Target, a bacterial HIRAN domain-containing protein: MEKYDTSWDLSESERDNLPENEEAFDRKYQEWQQRSWETWLNEKLNFPFLVKRMEDDDDAYFTDIADHQPFRLGHEMKVIGIDQEDDLYGIILKVREGRRVGYVPLCDVEVPDRENPNFWPVREYVVWFANR

Starting binder, a 124-residue nanobody (VHH): EVQLLESGGGEVQPGGSLRLSCAASGFKLYVFPMSWYRQAPGKQREWVSTIFTDGDTGYAESVKGRFTISRDNAKNTLYLQMSSLRAEDTAVYYCARVFLGRRARSPGGPTAVWGQGTLVTVKP

Computed backbone of the complex, before any changes:
Amino acid sequence: MEKYDTSWDLSESERDNLPENEEAFDRKYQEWQQRSWETWLNEKLNFPFLVKRMEDDDDAYFTDIADHQPFRLGHEMKVIGIDQEDDLYGIILKVREGRRVGYVPLCDVEVPDRENPNFWPVREYVVWFANR
Amino acid sequence: EVQLLESGGGEVQPGGSLRLSCAASGFKLYVFPMSWYRQAPGKQREWVSTIFTDGDTGYAESVKGRFTISRDNAKNTLYLQMSSLRAEDTAVYYCARVFLGRRARSPGGPTAVWGQGTLVTVKP
């Protein structure tokens, strides 16, 4: 089977400033700008699937509630489906962690298993959203 | 345009009750943690209560048992039911769409959306 071409993912390259990888990223980014993301992700993703909440440090103003949040940093949860698209957060997922069912933005999660067929579609979205 | 509009504040006697409302527009409030904060004159804004996307709730110790946060998803409205009000509850109350995690640190927008506030005065 042909392997997924990862040359566009600058975090994956041995040296992130190589011209060929930067060119691959630019071509991929132009592709992403034309993509209807909600439609494309509904076609590409197999539900349900496992994700892990990944994030930068929280805003200090909201630290008093950060540890009480369900679906929090480092936790794994199942994605049941795409719920909607938000103007600020983009694609919103419906998720389950144990008995708890709620919502998280797709941009805040990663698929932990690189061999999962959903890994690269999710990765493309997360990188596009961060650079959009 | 994402907006939050509080209402329901006013004057009340100690021991009384009030229900605050926060009408949300431009987004579905159930997909984000939603909070109430308050700010008394000369004090820093303090957390009051949060309802999370899974419906779980949290309360500041000072309001537990007296205040109840809830939402009506069909009306896209957040509520704070306040009872057994005390003078120290006097403050401007704000609703907020809370941003936690990667989105809170991402470029391109504010980390939280705030309403304009509604004043609650509990007479001494």

The site combined exposed hydrophobic side chains with several acidic ones. In CDR1, binder K28, Y30, V31 and F32 covered target D83, Q84, D86, Y89, I92 and Y103. CDR2 lay along target H68 to F71, G102 and Y103, with binder D54 and D56 forming salt bridges to target R100. CDR3 reached target F62, I65 and Y89 and several aspartates, while framework residues Y37, W47 and W114 met target Y61, D64 and I65.

Residues are numbered sequentially along each chain, not by an antibody scheme. All structures were modeled, so every effect on binding is a prediction and not a measurement.

A112S, in CDR3, caused a large fall in predicted affinity relative to the starting design. Binder A112 had no steady contact with the target, and the serine variant could not be placed reliably. A hydroxyl might disturb the base of the loop, but the contacts did not explain the result.

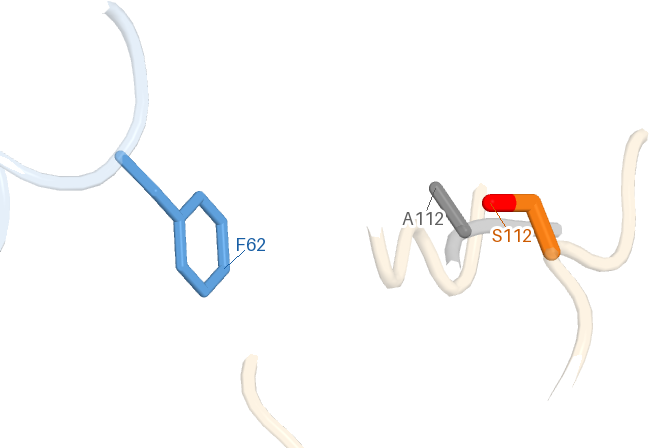
A112S near target F62, with the old side chain in gray, the new one in orange and the target residue in blue. Dashes in these pictures mark polar contacts in a single prediction; the description keeps to bonds found in a majority of the models.

A112V was predicted to be neutral, and the starting design remained the running best. Valine reached target F62, which alanine had not steadily touched. Elsewhere, binder R97 lost its salt bridge to target D86, and binder L100 lost contact with target Q69. The hydrophobic gain may have been offset by these losses.

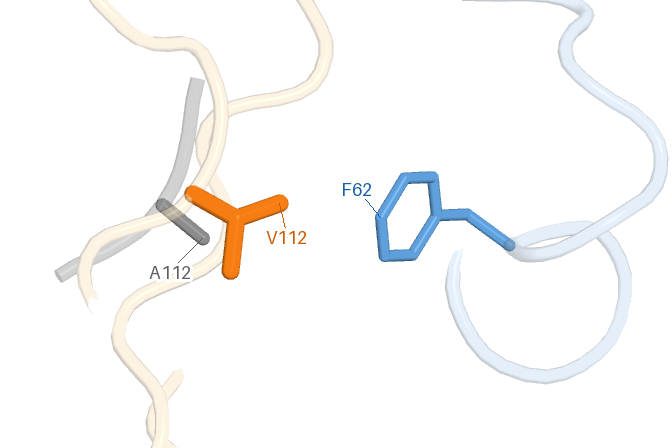
A112V shown with target F62.

D54F, in CDR2, was strongly disfavored by the calculation. The aspartate had rested against target P70, F71 and R100, pairing its charge with the arginine. No dependable binding mode emerged with phenylalanine. An aromatic ring might seem suited to proline and phenylalanine neighbors, but it adds bulk and cannot form the salt bridge.

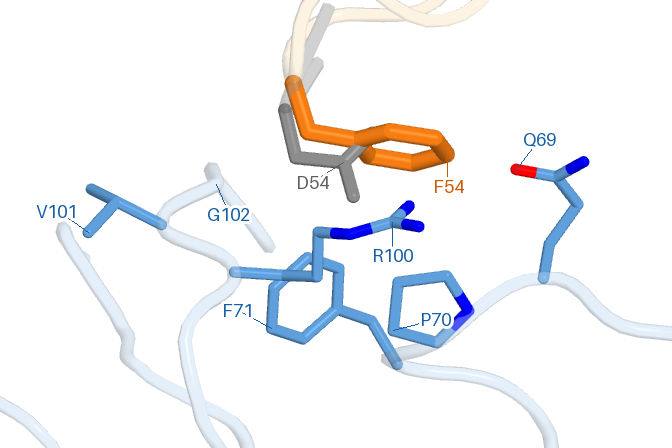
D54F with target Q69 to F71 and R100 to G102.

Predicted affinity fell sharply with D54G. Glycine removed the side chain that had met target P70, F71 and R100, and the arrangement of the complex became uncertain. Since a very small residue fared poorly too, crowding alone was unlikely to explain the sensitivity of this position.

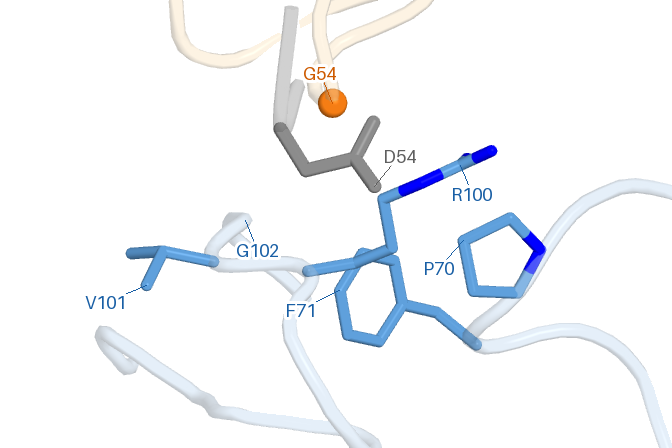
D54G beside target P70, F71 and R100.

T53Y, also in CDR2, was predicted to be deleterious. Threonine had fitted against target G102 and Y103 and formed a hydrogen bond to the Y103 backbone. The tyrosine variant gave no trustworthy pose. A short hydroxyl-bearing side chain can approach a strand closely, whereas tyrosine carries its hydroxyl much farther out and probably could not reproduce that geometry.

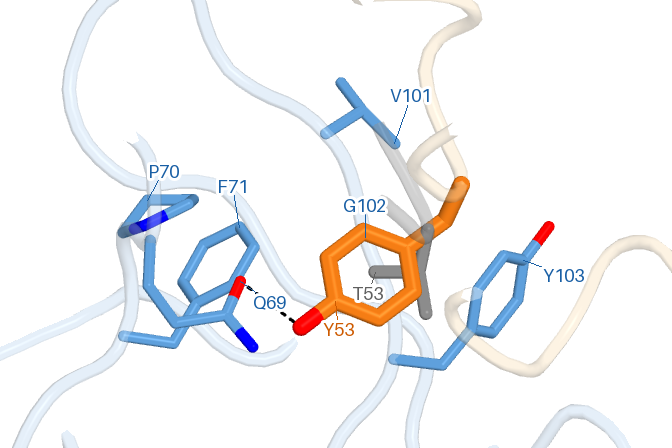
T53Y with target Q69 to F71 and V101 to Y103.

L100F, in CDR3, was predicted to be severely damaging. Binder L100 had touched target F62, I65 and Q69, but the phenylalanine variant was modeled with too little certainty to assign contacts. Both residues are hydrophobic, so the size or shape of the rigid ring was a plausible cause.

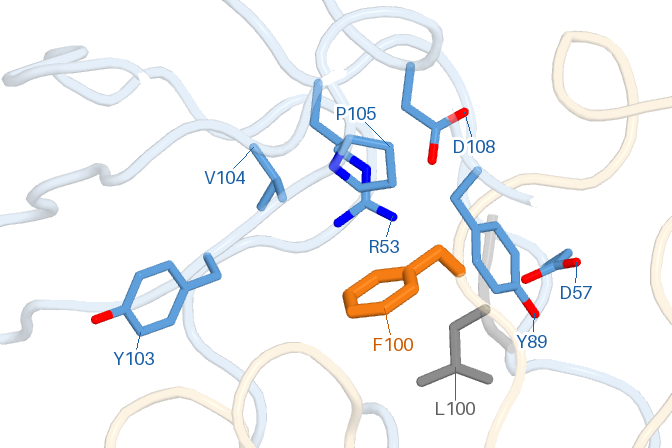
L100F with target residues including R53, D57, Y89, P105 and D108.

With D54N, predicted affinity fell, though less than with phenylalanine or glycine. The complex again lacked a well-defined pose. Asparagine retains roughly the size and polarity of aspartate but cannot form a salt bridge with target R100. This suggested that the charge mattered, and that a similar shape compensated only in part.

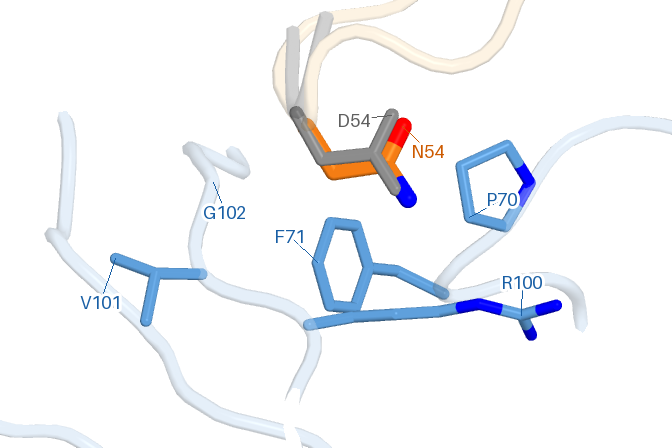
D54N alongside target P70, F71 and R100.

The calculation heavily disfavored D54L. Leucine branches like aspartate and could in principle contact target P70 and F71, but it offers target R100 no charged partner, and no reliable complex was obtained. Every replacement tried at binder position 54 had removed the carboxylate and lowered predicted affinity, consistent with an important salt bridge. The starting design was still the running best.

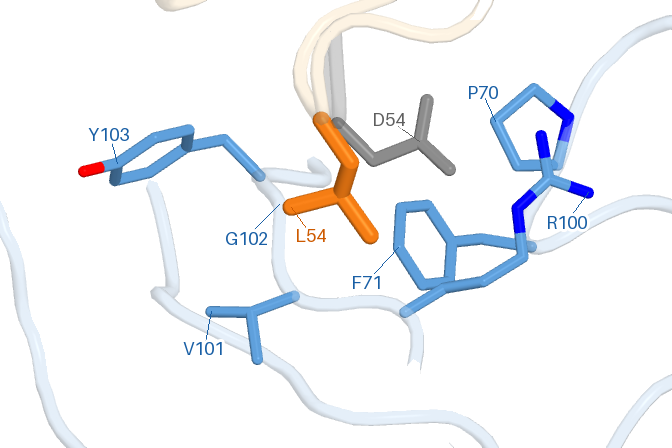
D54L laid onto the earlier design's pose, with target P70, F71 and R100 to Y103.

F99Y, in CDR3, raised predicted affinity and became the running best. Phenylalanine had contacted target Y89. Tyrosine kept that contact, reached target P105 and D108, and formed hydrogen bonds to target R53 and D108. The added hydroxyl appeared to suit a spot where an aromatic surface bordered charged side chains.

Other contacts adjusted as well. Binder Y30 gained a hydrogen bond to target Q84, binder R102 met target D57, and binder T111 met target F62. The salt bridge from binder R97 to target D86 was lost, as were the contacts of binder W47 with target I65 and binder L100 with target Q69. F99Y was carried forward.

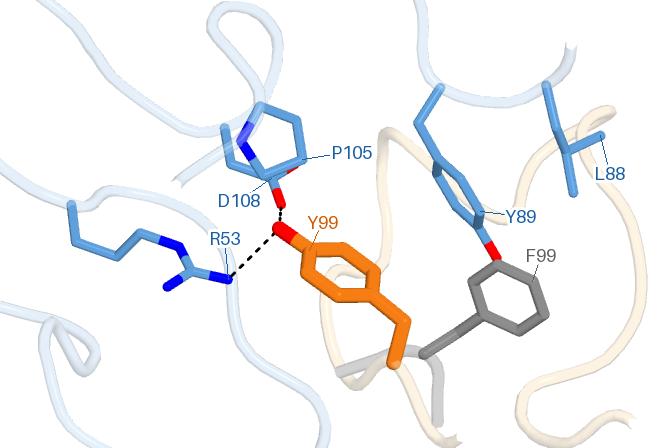
F99Y among target R53, L88, Y89, P105 and D108.

On the F99Y background, the CDR1 substitution F32L was predicted to be highly deleterious. Binder F32 had lain against target D86 and Y89, and with leucine the binder's placement was unresolved. Leucine is still hydrophobic, but it lacks the broad, flat face that probably suited the target tyrosine.

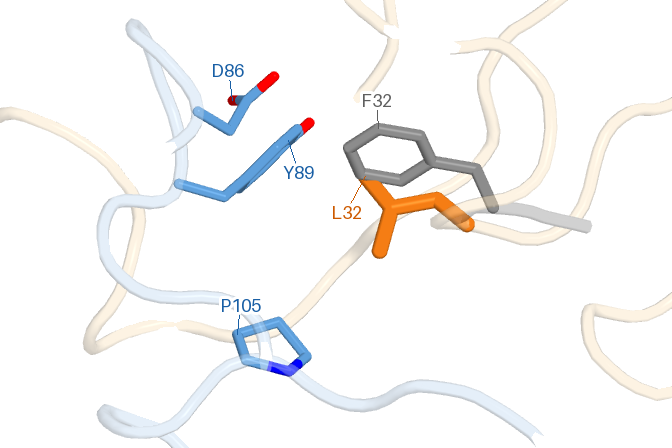
F32L with target D86, Y89 and P105.

T111R, in CDR3, brought a steep fall in predicted affinity. In the running best, threonine touched target F62, whereas arginine formed a salt bridge with target D59. The contacts of binder W47, R97 and L100 that had disappeared with F99Y returned. However, binder Y99 lost its hydrogen bond to target R53 and its contact with target P105, and binder V98 parted from target I65. The new charge pair may have come at the cost of a better fit around Y99.

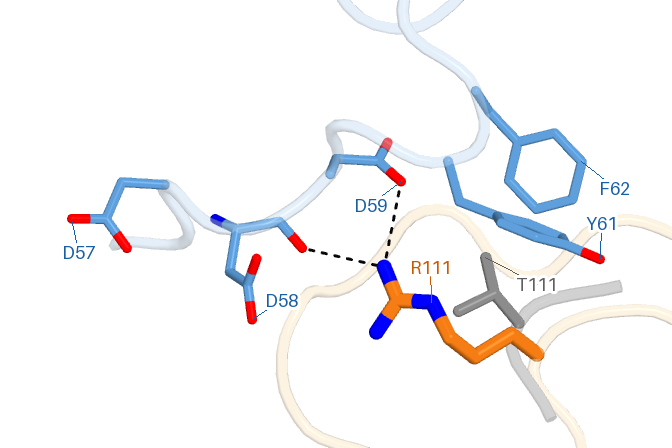
T111R with target D57 to D59, Y61 and F62.

R103F, in CDR3, was predicted to be beneficial, making F99Y+R103F the running best. Arginine had contacted target E55, C107 and V126, with a salt bridge to E55 and a hydrogen bond to the C107 backbone. Phenylalanine gave up those polar interactions, kept target C107 and V126, and extended to target F129 and A130. This largely nonpolar, helical patch seemed better matched by a ring than by a charged group.

Elsewhere, binder W47, T53 and V98 gained contacts with target I65, G102 and Y61, respectively. Binder Y37 lost target F62, and binder L100 lost both its contact with target A66 and a backbone hydrogen bond to target D57. Both substitutions were carried forward.

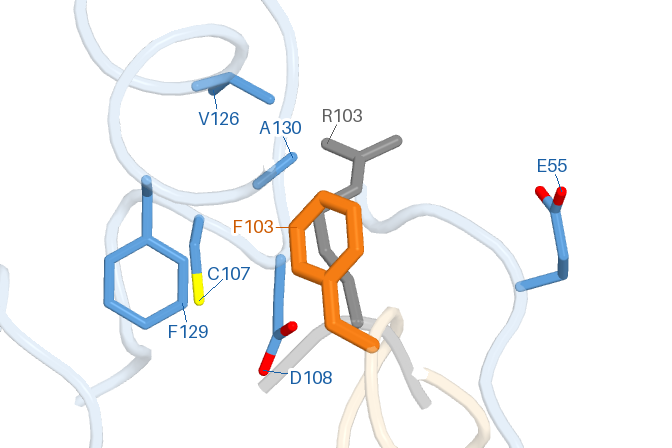
R103F among target E55, C107, V126, F129 and A130.

The neighboring substitution R102H was strongly disfavored by the calculation. Arginine had stretched along target M54 and D108 and formed a salt bridge with target E110, while its backbone made a hydrogen bond to D108. Histidine only grazed target E55, D56 and D108, and the binder shifted. Binder L100 picked up target I65, A66 and Q69, but binder T53, V98 and Y99 lost their packing against target G102, Y61 and R53, respectively. Shorter and mostly uncharged, histidine probably could not anchor the loop on this acidic surface.

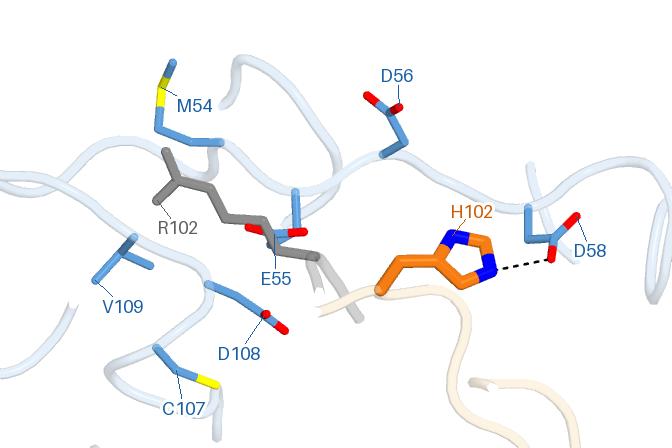
R102H with target residues including M54, E55, D56 and D108.

Predicted affinity dropped markedly with G101K, in CDR3. Glycine had made only glancing contact with target D56, D57 and D108, and the lysine variant had no convincing pose. The acidic neighbors might have been expected to welcome a positive charge. The loop may instead have needed glycine's small size or backbone freedom, although the contacts did not establish this.

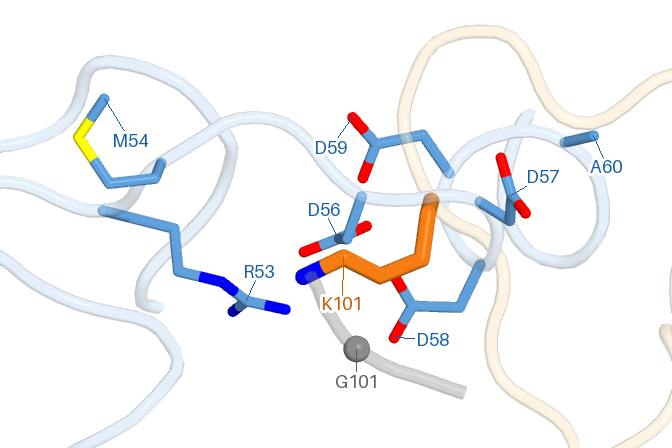
G101K laid onto the earlier design's pose, with target R53, M54 and D56 to A60.

F32L, this time made on F99Y+R103F, was again predicted to be very damaging. Phenylalanine still contacted target D86 and Y89 in the running best, and the leucine variant could not be positioned with confidence. The added hydrophobic contacts in CDR3 apparently did not make the CDR1 ring dispensable.

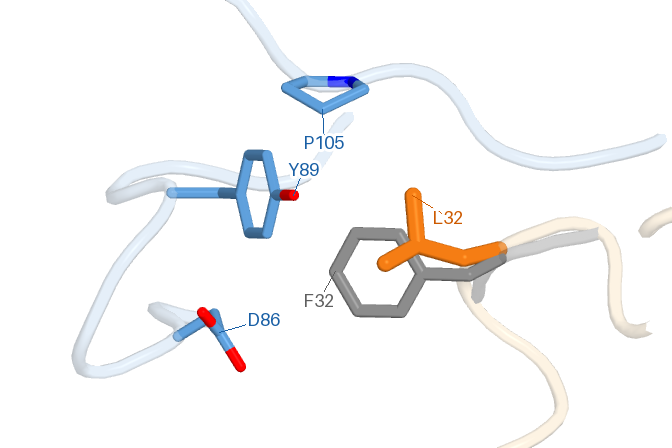
F32L laid onto the earlier design's pose, beside target D86, Y89 and P105.

L100I was disfavored by the calculation. In the running best, binder L100 lay against target D57. Isoleucine instead contacted target D58, F62 and I65, and its backbone formed a hydrogen bond to target R53, while binder R105 lost its salt bridge to target D57. Branching nearer the backbone may have rearranged the loop at the expense of D57. As with L100F, keeping the position hydrophobic was not enough.

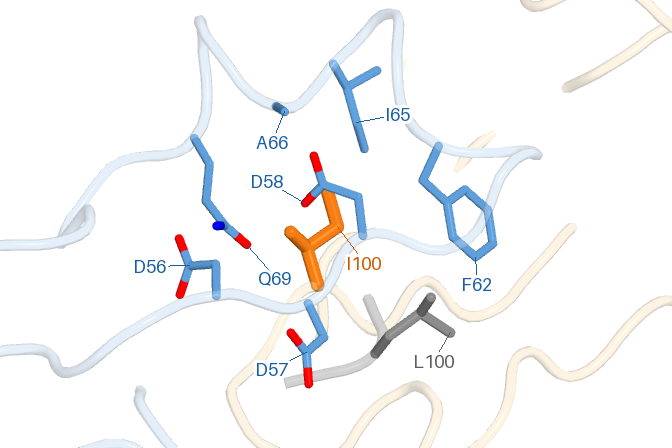
L100I with target residues including D57, D58, F62 and I65.

The best design overall was F99Y+R103F, with a confidently modeled interface and a large rise in predicted affinity over the start.

Final binder: EVQLLESGGGEVQPGGSLRLSCAASGFKLYVFPMSWYRQAPGKQREWVSTIFTDGDTGYAESVKGRFTISRDNAKNTLYLQMSSLRAEDTAVYYCARVYLGRFARSPGGPTAVWGQGTLVTVKP

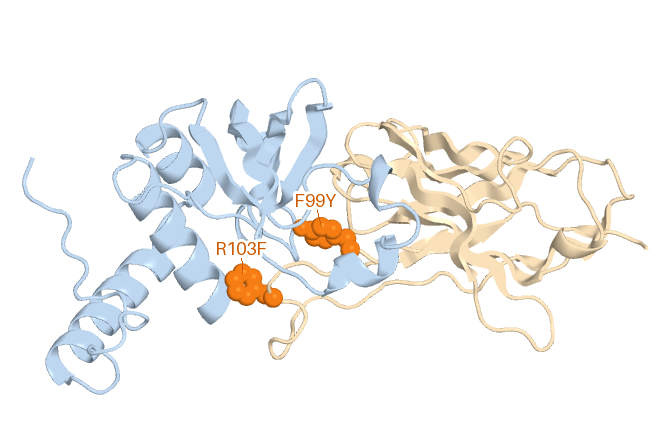
The whole final complex, with the target in pale blue, the binder in pale orange and the substituted side chains Y99 and F103 as orange spheres.

Against this target, the predictions favored a CDR3 whose side chains matched their local surfaces. That meant tyrosine at binder position 99, to contact target Y89 and P105 while hydrogen bonding to target R53 and D108, and phenylalanine at position 103 for the nonpolar patch of target C107, V126, F129 and A130. Between them, the predictions favored keeping binder L100, G101 and R102, whose long, positive side chain reached target E110. Outside CDR3, they favored aromatic binder F32 beside target Y89, compact binder T53 at the backbone of target Y103, and acidic binder D54 facing target R100.

The predictions argued against removing the charge at binder position 54 or 102, losing the ring at 32, enlarging 53 or 101, or reshaping the leucine at 100. Position 112 tolerated valine but not serine. Adding positive charge at 101 or 111 was disfavored despite the nearby target aspartates, and new contacts brought no predicted benefit in the variants that also lost the existing ones made by binder Y99, R102 or R105.